Interviewer: The binder covers a leucine-rich N-terminal stretch and a helical surface of mixed polar and hydrophobic residues on its target, a Herbaspirillum protein containing a lysozyme inhibitor LprI-like N-terminal domain.

The target is: MNLSLWRLAALLSLSTLSIAAHALDCDKTGAETQSDMDQCSTQALNKADAELNQTYIDYRNRLNKSQQNQIRDVQLAWIKYRDLSCKYASSSTTGGSAHGMALQSCLTQKTQERTKELKVLSSCPEGDVSCPR

The starting minibinder, 94 residues long, is: NISEEELEKMKEEVIERYKKGSGEGSQLHFLIAMWLFDKMEELAKMPPEKKKELILETLKELKKQVKEMGNKELEKEIDEAIEEVKEEIKEEKQ

The predicted pose of the binder on its target:
């Protein structure tokens, strides 16, 4: 019974493979090929996602169960907004060699903005009635 | 059957991977993983006859969300899990 849910959870956990591999150092290596530039764009997005994930779980841990369900639903809606917004914003580069990087740059920027939004929510002072807990 | 202590340990390991920059840290995958761990914690407290109904309801809800996000690969994995649960229900009635 739990095996089916466990298998899905394990598959999702395994999608986090291979960070220990020797990745291209995008801070110090000039991008020499389109493949290098694409890899560096992907690394930036993955780093932004990890920072958002850390911020999200730290905030979620301070909430009760009802609030945890609510912020999950907000985050799901935000993901859909981000993806559609960046698909639209990068649509003028469709068919060009820079389209993938344009899309990923948009995703990275919006992800970093969301992290800042959650940090503001998590920093609300005690008794501020304009903030959820 | 997984104990509540084993489930919590696994949940913390997944959280730590996503917090340390997993490199494939899809926000959707992280949210779904946390959702599944919450449901497995709930299942651990239920009588066996109610577990399968909750599992199916959870998988159907998850499929709806993943379909709305357009993730066809994850939708396929969820469909396979649904069929596995249905087969387990059928085998238990024999």
């Amino acid at each position: 019974m739990n095996l089916s849910l466990w298998r899905l959870a394990a598959l999702l956990s395994l999608s986090t493979l291979s960070i220990a591999a020797h990745a291209l150092d995008c801070d110090k290596t000039g991008a020499e090929t389109q493949s290098d530039m694409d890899q560096c764009s992907t690394q930036a997005l993955n780093k932004a996602d990890a920072e958002l994930n850390q911020t999200y779980i730290d905030y979620r841990n301070r909430l009760n169960k009802s609030q945890q369900n609510q912020i999950r639903d907000v985050q799901l809606a935000w993901i859909k907004y981000r993806d559609l917004s960046c698909k639209y914003a990068s649509s003028s580069t469709t068919g060009g060699s820079a389209h993938g990087m344009a899309l990923q740059s948009c995703l990275t920027q919006k992800t970093q903005e969301r992290t800042k939004e959650l940090k503001v929510l998590s920093s609300c002072p005690e008794g501020d009635v304009s903030c959820p807990r | 059957n997984i104990s509540e202590e084993e489930l919590e340990k696994m949940k913390e390991e997944v959280i730590e991977r996503y917090k340390k920059g997993s490199g494939e840290g899809s926000q959707l995958h992280f949210l779904i993983a946390m959702w599944l761990f919450d449901k497995m914690e709930e299942l651990a407290k239920m009588p066996p006859e109610k577990k399968k109904e909750l599992i199916l309801e959870t998988l159907k809800e998850l499929k709806k969300q993943v379909k709305e996000m357009g993730n066809k690969e994850l939708e396929k994995e969820i469909d396979e899990a649904i069929e596995e649960v249905k087969e387990e229900i059928k085998e238990e009635k024999q």

Designer: Structures and outcomes alike are computed, with no experimental confirmation. Each variant is compared with the template, the best design so far.

Interviewer: Arg17, in the binder's first helix, grazes target Ser13 and Thr16. Gain, loss or no change from asparagine in its place?

Designer: No predicted change. Asparagine just brushes Thr16, so little seems to depend on this side chain.

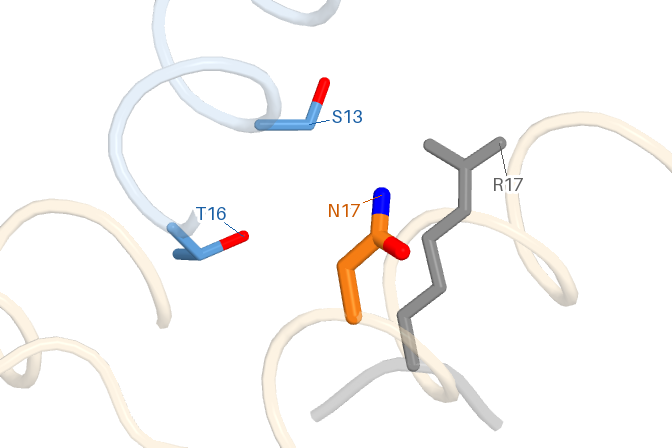
Asparagine in place of Arg17 near target Ser13 and Thr16, with the old side chain gray, the new one orange and target residues blue. Here and below, any dashes link polar atoms that lie close in one sampled model; the discussion ignores those that don't recur across predictions.

Interviewer: Leu43, in the second helix, skims target Asn2 and Leu5. With alanine in its place, does the variant bind less well?

Designer: No, it is predicted to bind better, and becomes the template. Alanine makes no lasting contact, and binder Tyr18 and His29 lose their contacts with target Leu12, so the contacts don't explain the gain.

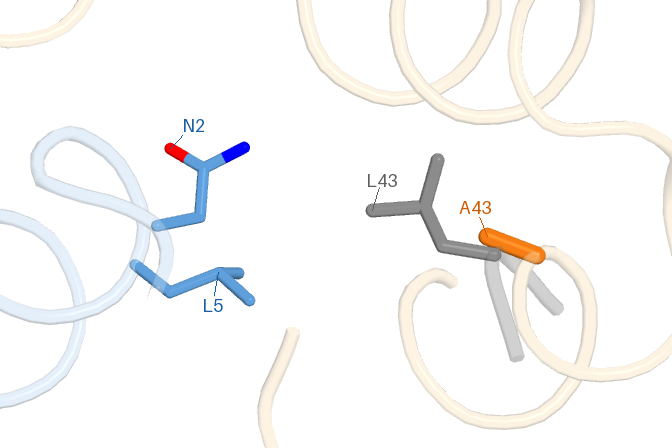
Alanine in place of Leu43, with target Asn2 and Leu5.

Interviewer: Asp38, in the same helix, forms a salt bridge with target Arg60. Tell me if leucine in its place compromises binding.

Designer: Yes, severely, in the prediction. The binder sits differently, with leucine only grazing target Arg72. A hydrocarbon side chain cannot pair with Arg60's charge, which probably helps position the binder.

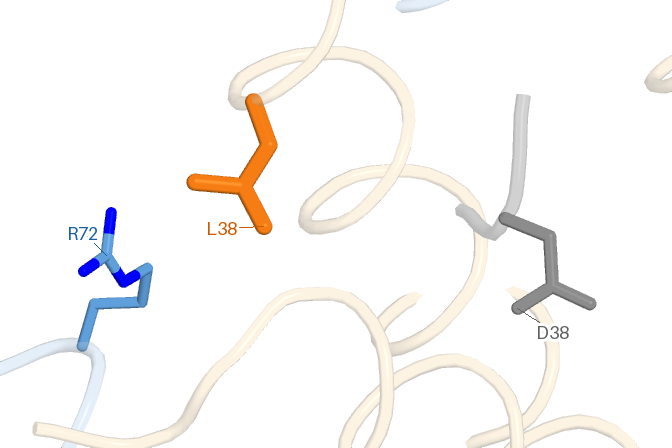
Leucine in place of Asp38 near target Arg72, with the old binder laid onto the new pose.

Interviewer: Also in that helix, Leu28 brushes target Leu76 and Ile79, while Leu31 rests against Tyr56, Gln75, Leu76 and Ile79. Are alanine in place of Leu28 and glutamate in place of Leu31 harmful or helpful together?

Designer: Neither, apparently, by the prediction. Alanine grazes Leu76, and glutamate hydrogen-bonds to Tyr56 while touching Arg72 and Leu76. The binder shifts, and new polar contacts may offset lost packing.

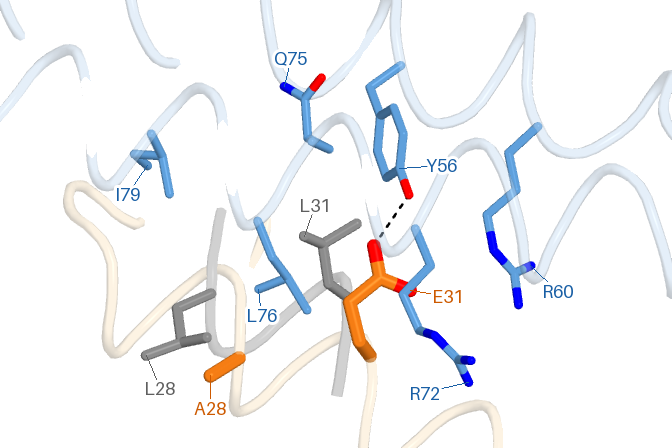
Alanine in place of Leu28 and glutamate in place of Leu31, with target Tyr56, Arg72, Leu76 and Ile79.

Interviewer: Back to Asp38, the partner of target Arg60. Evaluate the effect on affinity of lysine in its place.

Designer: Predicted affinity falls sharply. Lysine finds no steady partner and the binder shifts. Since both a neutral and a positive replacement do badly, the negative charge is probably what counts.

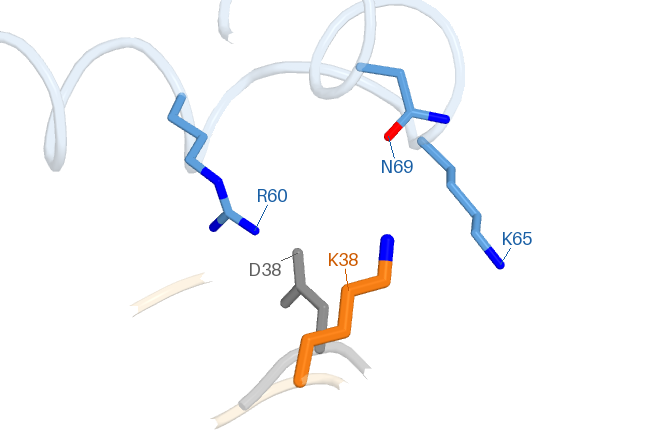
Lysine in place of Asp38, with target Arg60, Lys65 and Asn69.

Interviewer: Trp35, on the second helix, lies against target Arg72 and Leu76. Is the variant with lysine in its place worse at binding?

Designer: No, it is predicted to be better, and becomes the template. Lysine keeps both contacts and adds a salt bridge with target Asp73, which plausibly outweighs having Arg72's like charge nearby. Binder Met34 also settles against target Arg60.

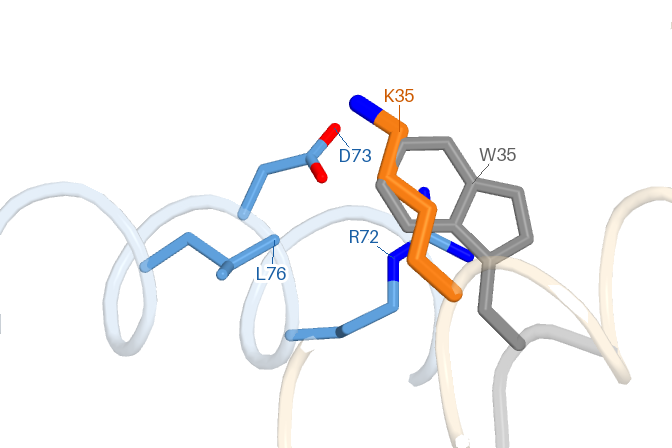
Lysine in place of Trp35, with target Arg72, Asp73 and Leu76.

Interviewer: Glu84, in the fourth helix, leans on target Arg7 and forms a salt bridge with it. Gain, loss or no change from aspartate in its place?

Designer: No computed change, so the template stays. Aspartate keeps the bridge and touches target Ser4, suggesting that either acid serves.

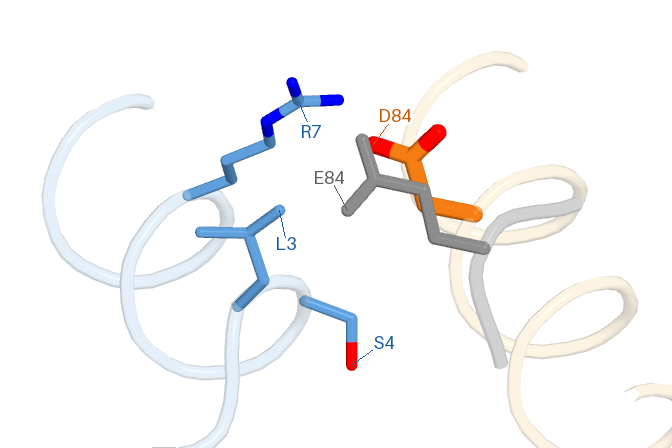
Aspartate in place of Glu84, with target Leu3, Ser4 and Arg7.

Interviewer: Gly23, in the loop after the first helix, hydrogen-bonds through its backbone to target Asn46. With leucine in its place, does the variant bind less well?

Designer: No, about as well, as modelled. Leucine lies against target Ser15 and Thr16 instead, perhaps compensating for the lost bond.

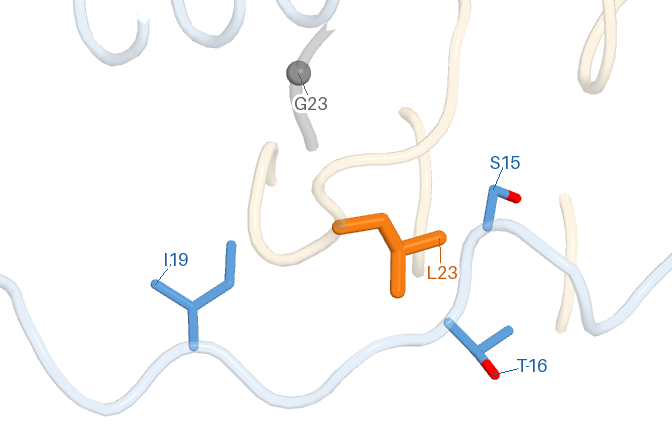
Leucine in place of Gly23 near target Ser15, Thr16 and Ile19, with the old binder laid onto the new pose.

Interviewer: Glu24, in that loop, skims target Leu45, Asn46, Leu103 and Gln104; Lys51, in the third helix, has no steady partner. Tell me if lysine in place of Glu24, with phenylalanine in place of Lys51, compromises binding.

Designer: Yes, predicted binding is compromised. The lysine grazes target Ser15 and the phenylalanine meets Leu5, but binder Leu28 and Leu31 come away from target Ile79. That lost packing may be the cost, though neither mutation can be blamed alone.

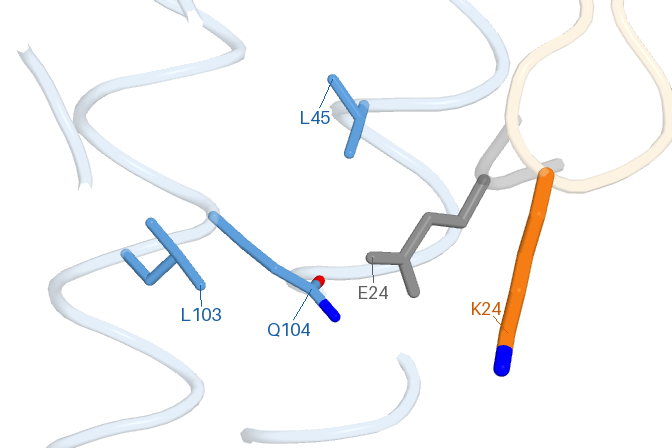
Lysine in place of Glu24, with target Leu45, Leu103 and Gln104.

Interviewer: Leu31 sits among target Tyr56, Gln75, Leu76 and Ile79, and Glu84 pairs with Arg7. Are tyrosine in place of Leu31 and aspartate in place of Glu84 harmful or helpful together?

Designer: Helpful, the prediction suggests, and both enter the template. Tyrosine keeps leucine's contacts, reaches target Trp78 and hydrogen-bonds to Gln75. Aspartate touches Ser4 but lacks the Arg7 bridge. Since aspartate alone made no difference, tyrosine probably brings the gain, its ring and hydroxyl suiting a partly polar pocket.

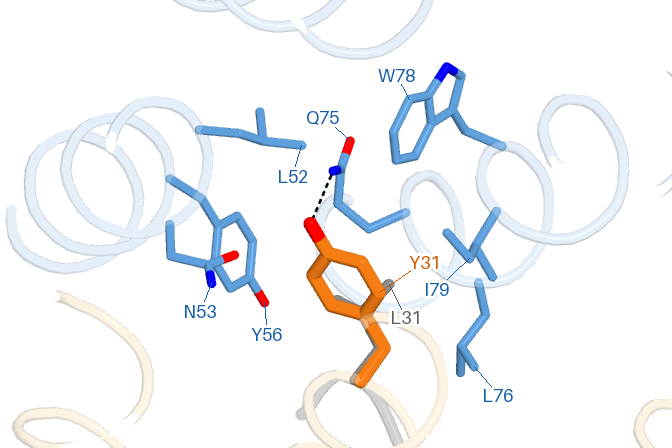
Tyrosine in place of Leu31, with target Tyr56, Gln75, Leu76, Trp78 and Ile79.

Interviewer: Ile2, near the binder's N-terminus, brushes target Met1, and Leu62, in the third helix, rests on Leu76. Evaluate the effect on affinity of valine in place of Ile2 with phenylalanine in place of Leu62.

Designer: No discernible effect on predicted affinity. Neither new residue holds a target contact, so the old contacts appear dispensable.

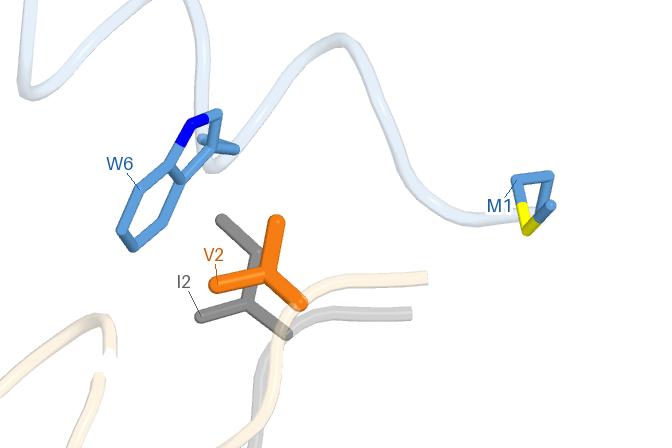
Valine in place of Ile2, with target Met1 and Trp6.

Interviewer: Arg17 now hydrogen-bonds to target Ser13's backbone, and Met40, in the second helix, lies against Met1 and Leu5. Is the variant with leucine in place of Arg17 and tyrosine in place of Met40 worse at binding?

Designer: No, it is computed to be equivalent. Leucine skims target Leu14, and tyrosine keeps the Leu5 contact, which may be enough.

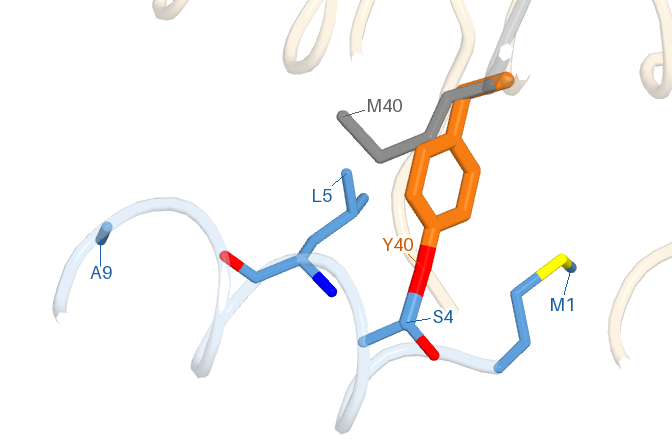
Tyrosine in place of Met40, with target Met1, Ser4, Leu5 and Ala9.

Interviewer: Lys19, in the first helix, touches target Gln54 and Ile57, and its backbone hydrogen-bonds to Gln54. Gain, loss or no change from leucine in its place?

Designer: A predicted loss. Leucine meets target Tyr56 and Ile57 as the binder shifts, and binder Ile15 and Ser22 lose their holds on Ile57 and Asn46, respectively. The greasier side chain may draw the helix out of position.

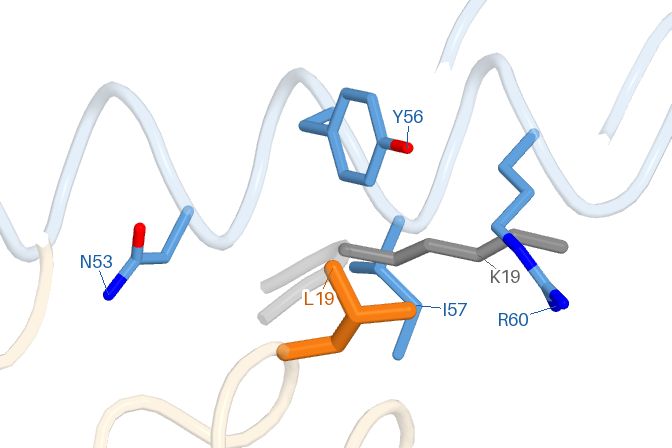
Leucine in place of Lys19 near target Asn53, Tyr56, Ile57 and Arg60, with the old binder laid onto the new pose.

Interviewer: The template still has Arg17 bonded to target Ser13's backbone. With histidine in its place, does the variant bind less well?

Designer: No, it is expected to bind about as well. Histidine rests against target Leu14, giving up a hydrogen bond that seems to matter little.

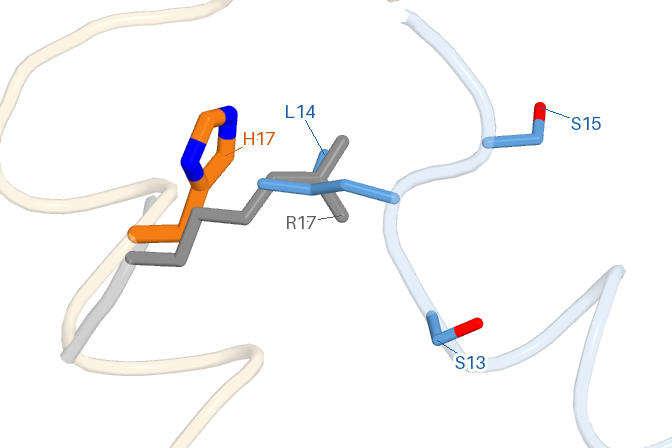
Histidine in place of Arg17, with target Ser13, Leu14 and Ser15.

Interviewer: Tell me if asparagine in place of Arg17 compromises binding on this template, where the arginine has that Ser13 bond.

Designer: No, predicted binding is intact. Asparagine again just grazes target Thr16, consistent with a tolerant position.

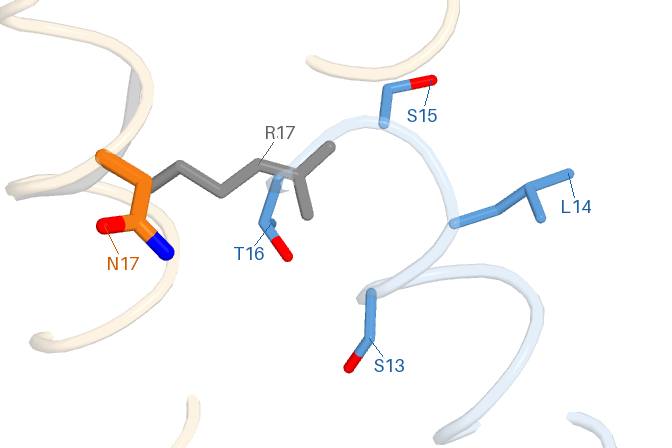
Asparagine in place of Arg17, with target Ser13, Leu14, Ser15 and Thr16.

Interviewer: Glu77, in the fourth helix, lightly touches target Leu11. Is lysine in its place harmful or helpful?

Designer: Neither, as modelled. Lysine lies against target Leu14. Neither side chain has a charged target partner, which may be why the reversal matters little.

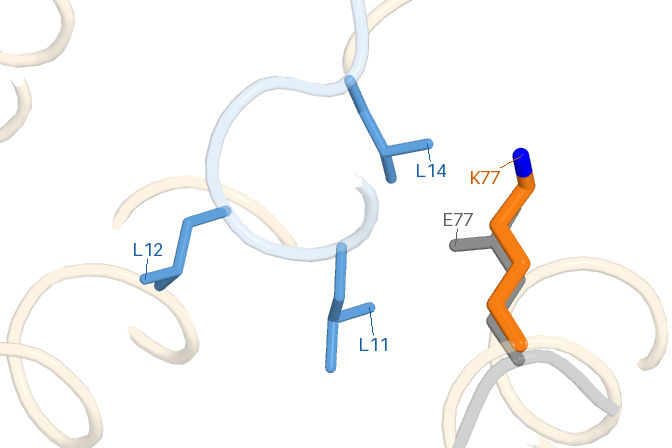
Lysine in place of Glu77, with target Leu11, Leu12 and Leu14.

Interviewer: Which design comes out best overall?

Designer: The one with tyrosine in place of Leu31, lysine in place of Trp35, alanine in place of Leu43 and aspartate in place of Glu84. It is predicted to bind far better than the start, with a confidently modelled interface.

Its sequence is: NISEEELEKMKEEVIERYKKGSGEGSQLHFYIAMKLFDKMEEAAKMPPEKKKELILETLKELKKQVKEMGNKELEKEIDEAIEDVKEEIKEEKQ

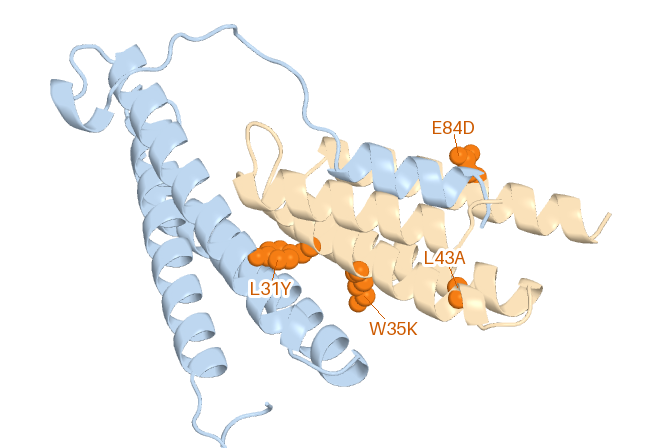
The final complex, with the target pale blue, the binder pale orange and side chains that differ from the start as orange spheres.

Interviewer: What does this target want from a binder?

Designer: The predictions favor an interface carried by the binder's second helix: an acid at 38 facing target Arg60 and Arg72, lysine at 35 reaching Asp73, and tyrosine at 31 among Tyr56, Gln75, Leu76, Trp78 and Ile79. They also prefer alanine to leucine at 43, for unclear reasons. Binder positions 17, 23, 77 and 84 tolerate the replacements tried. They disfavor leucine in place of Lys19, the pairing of lysine at 24 with phenylalanine at 51, and above all, losing the negative charge at 38.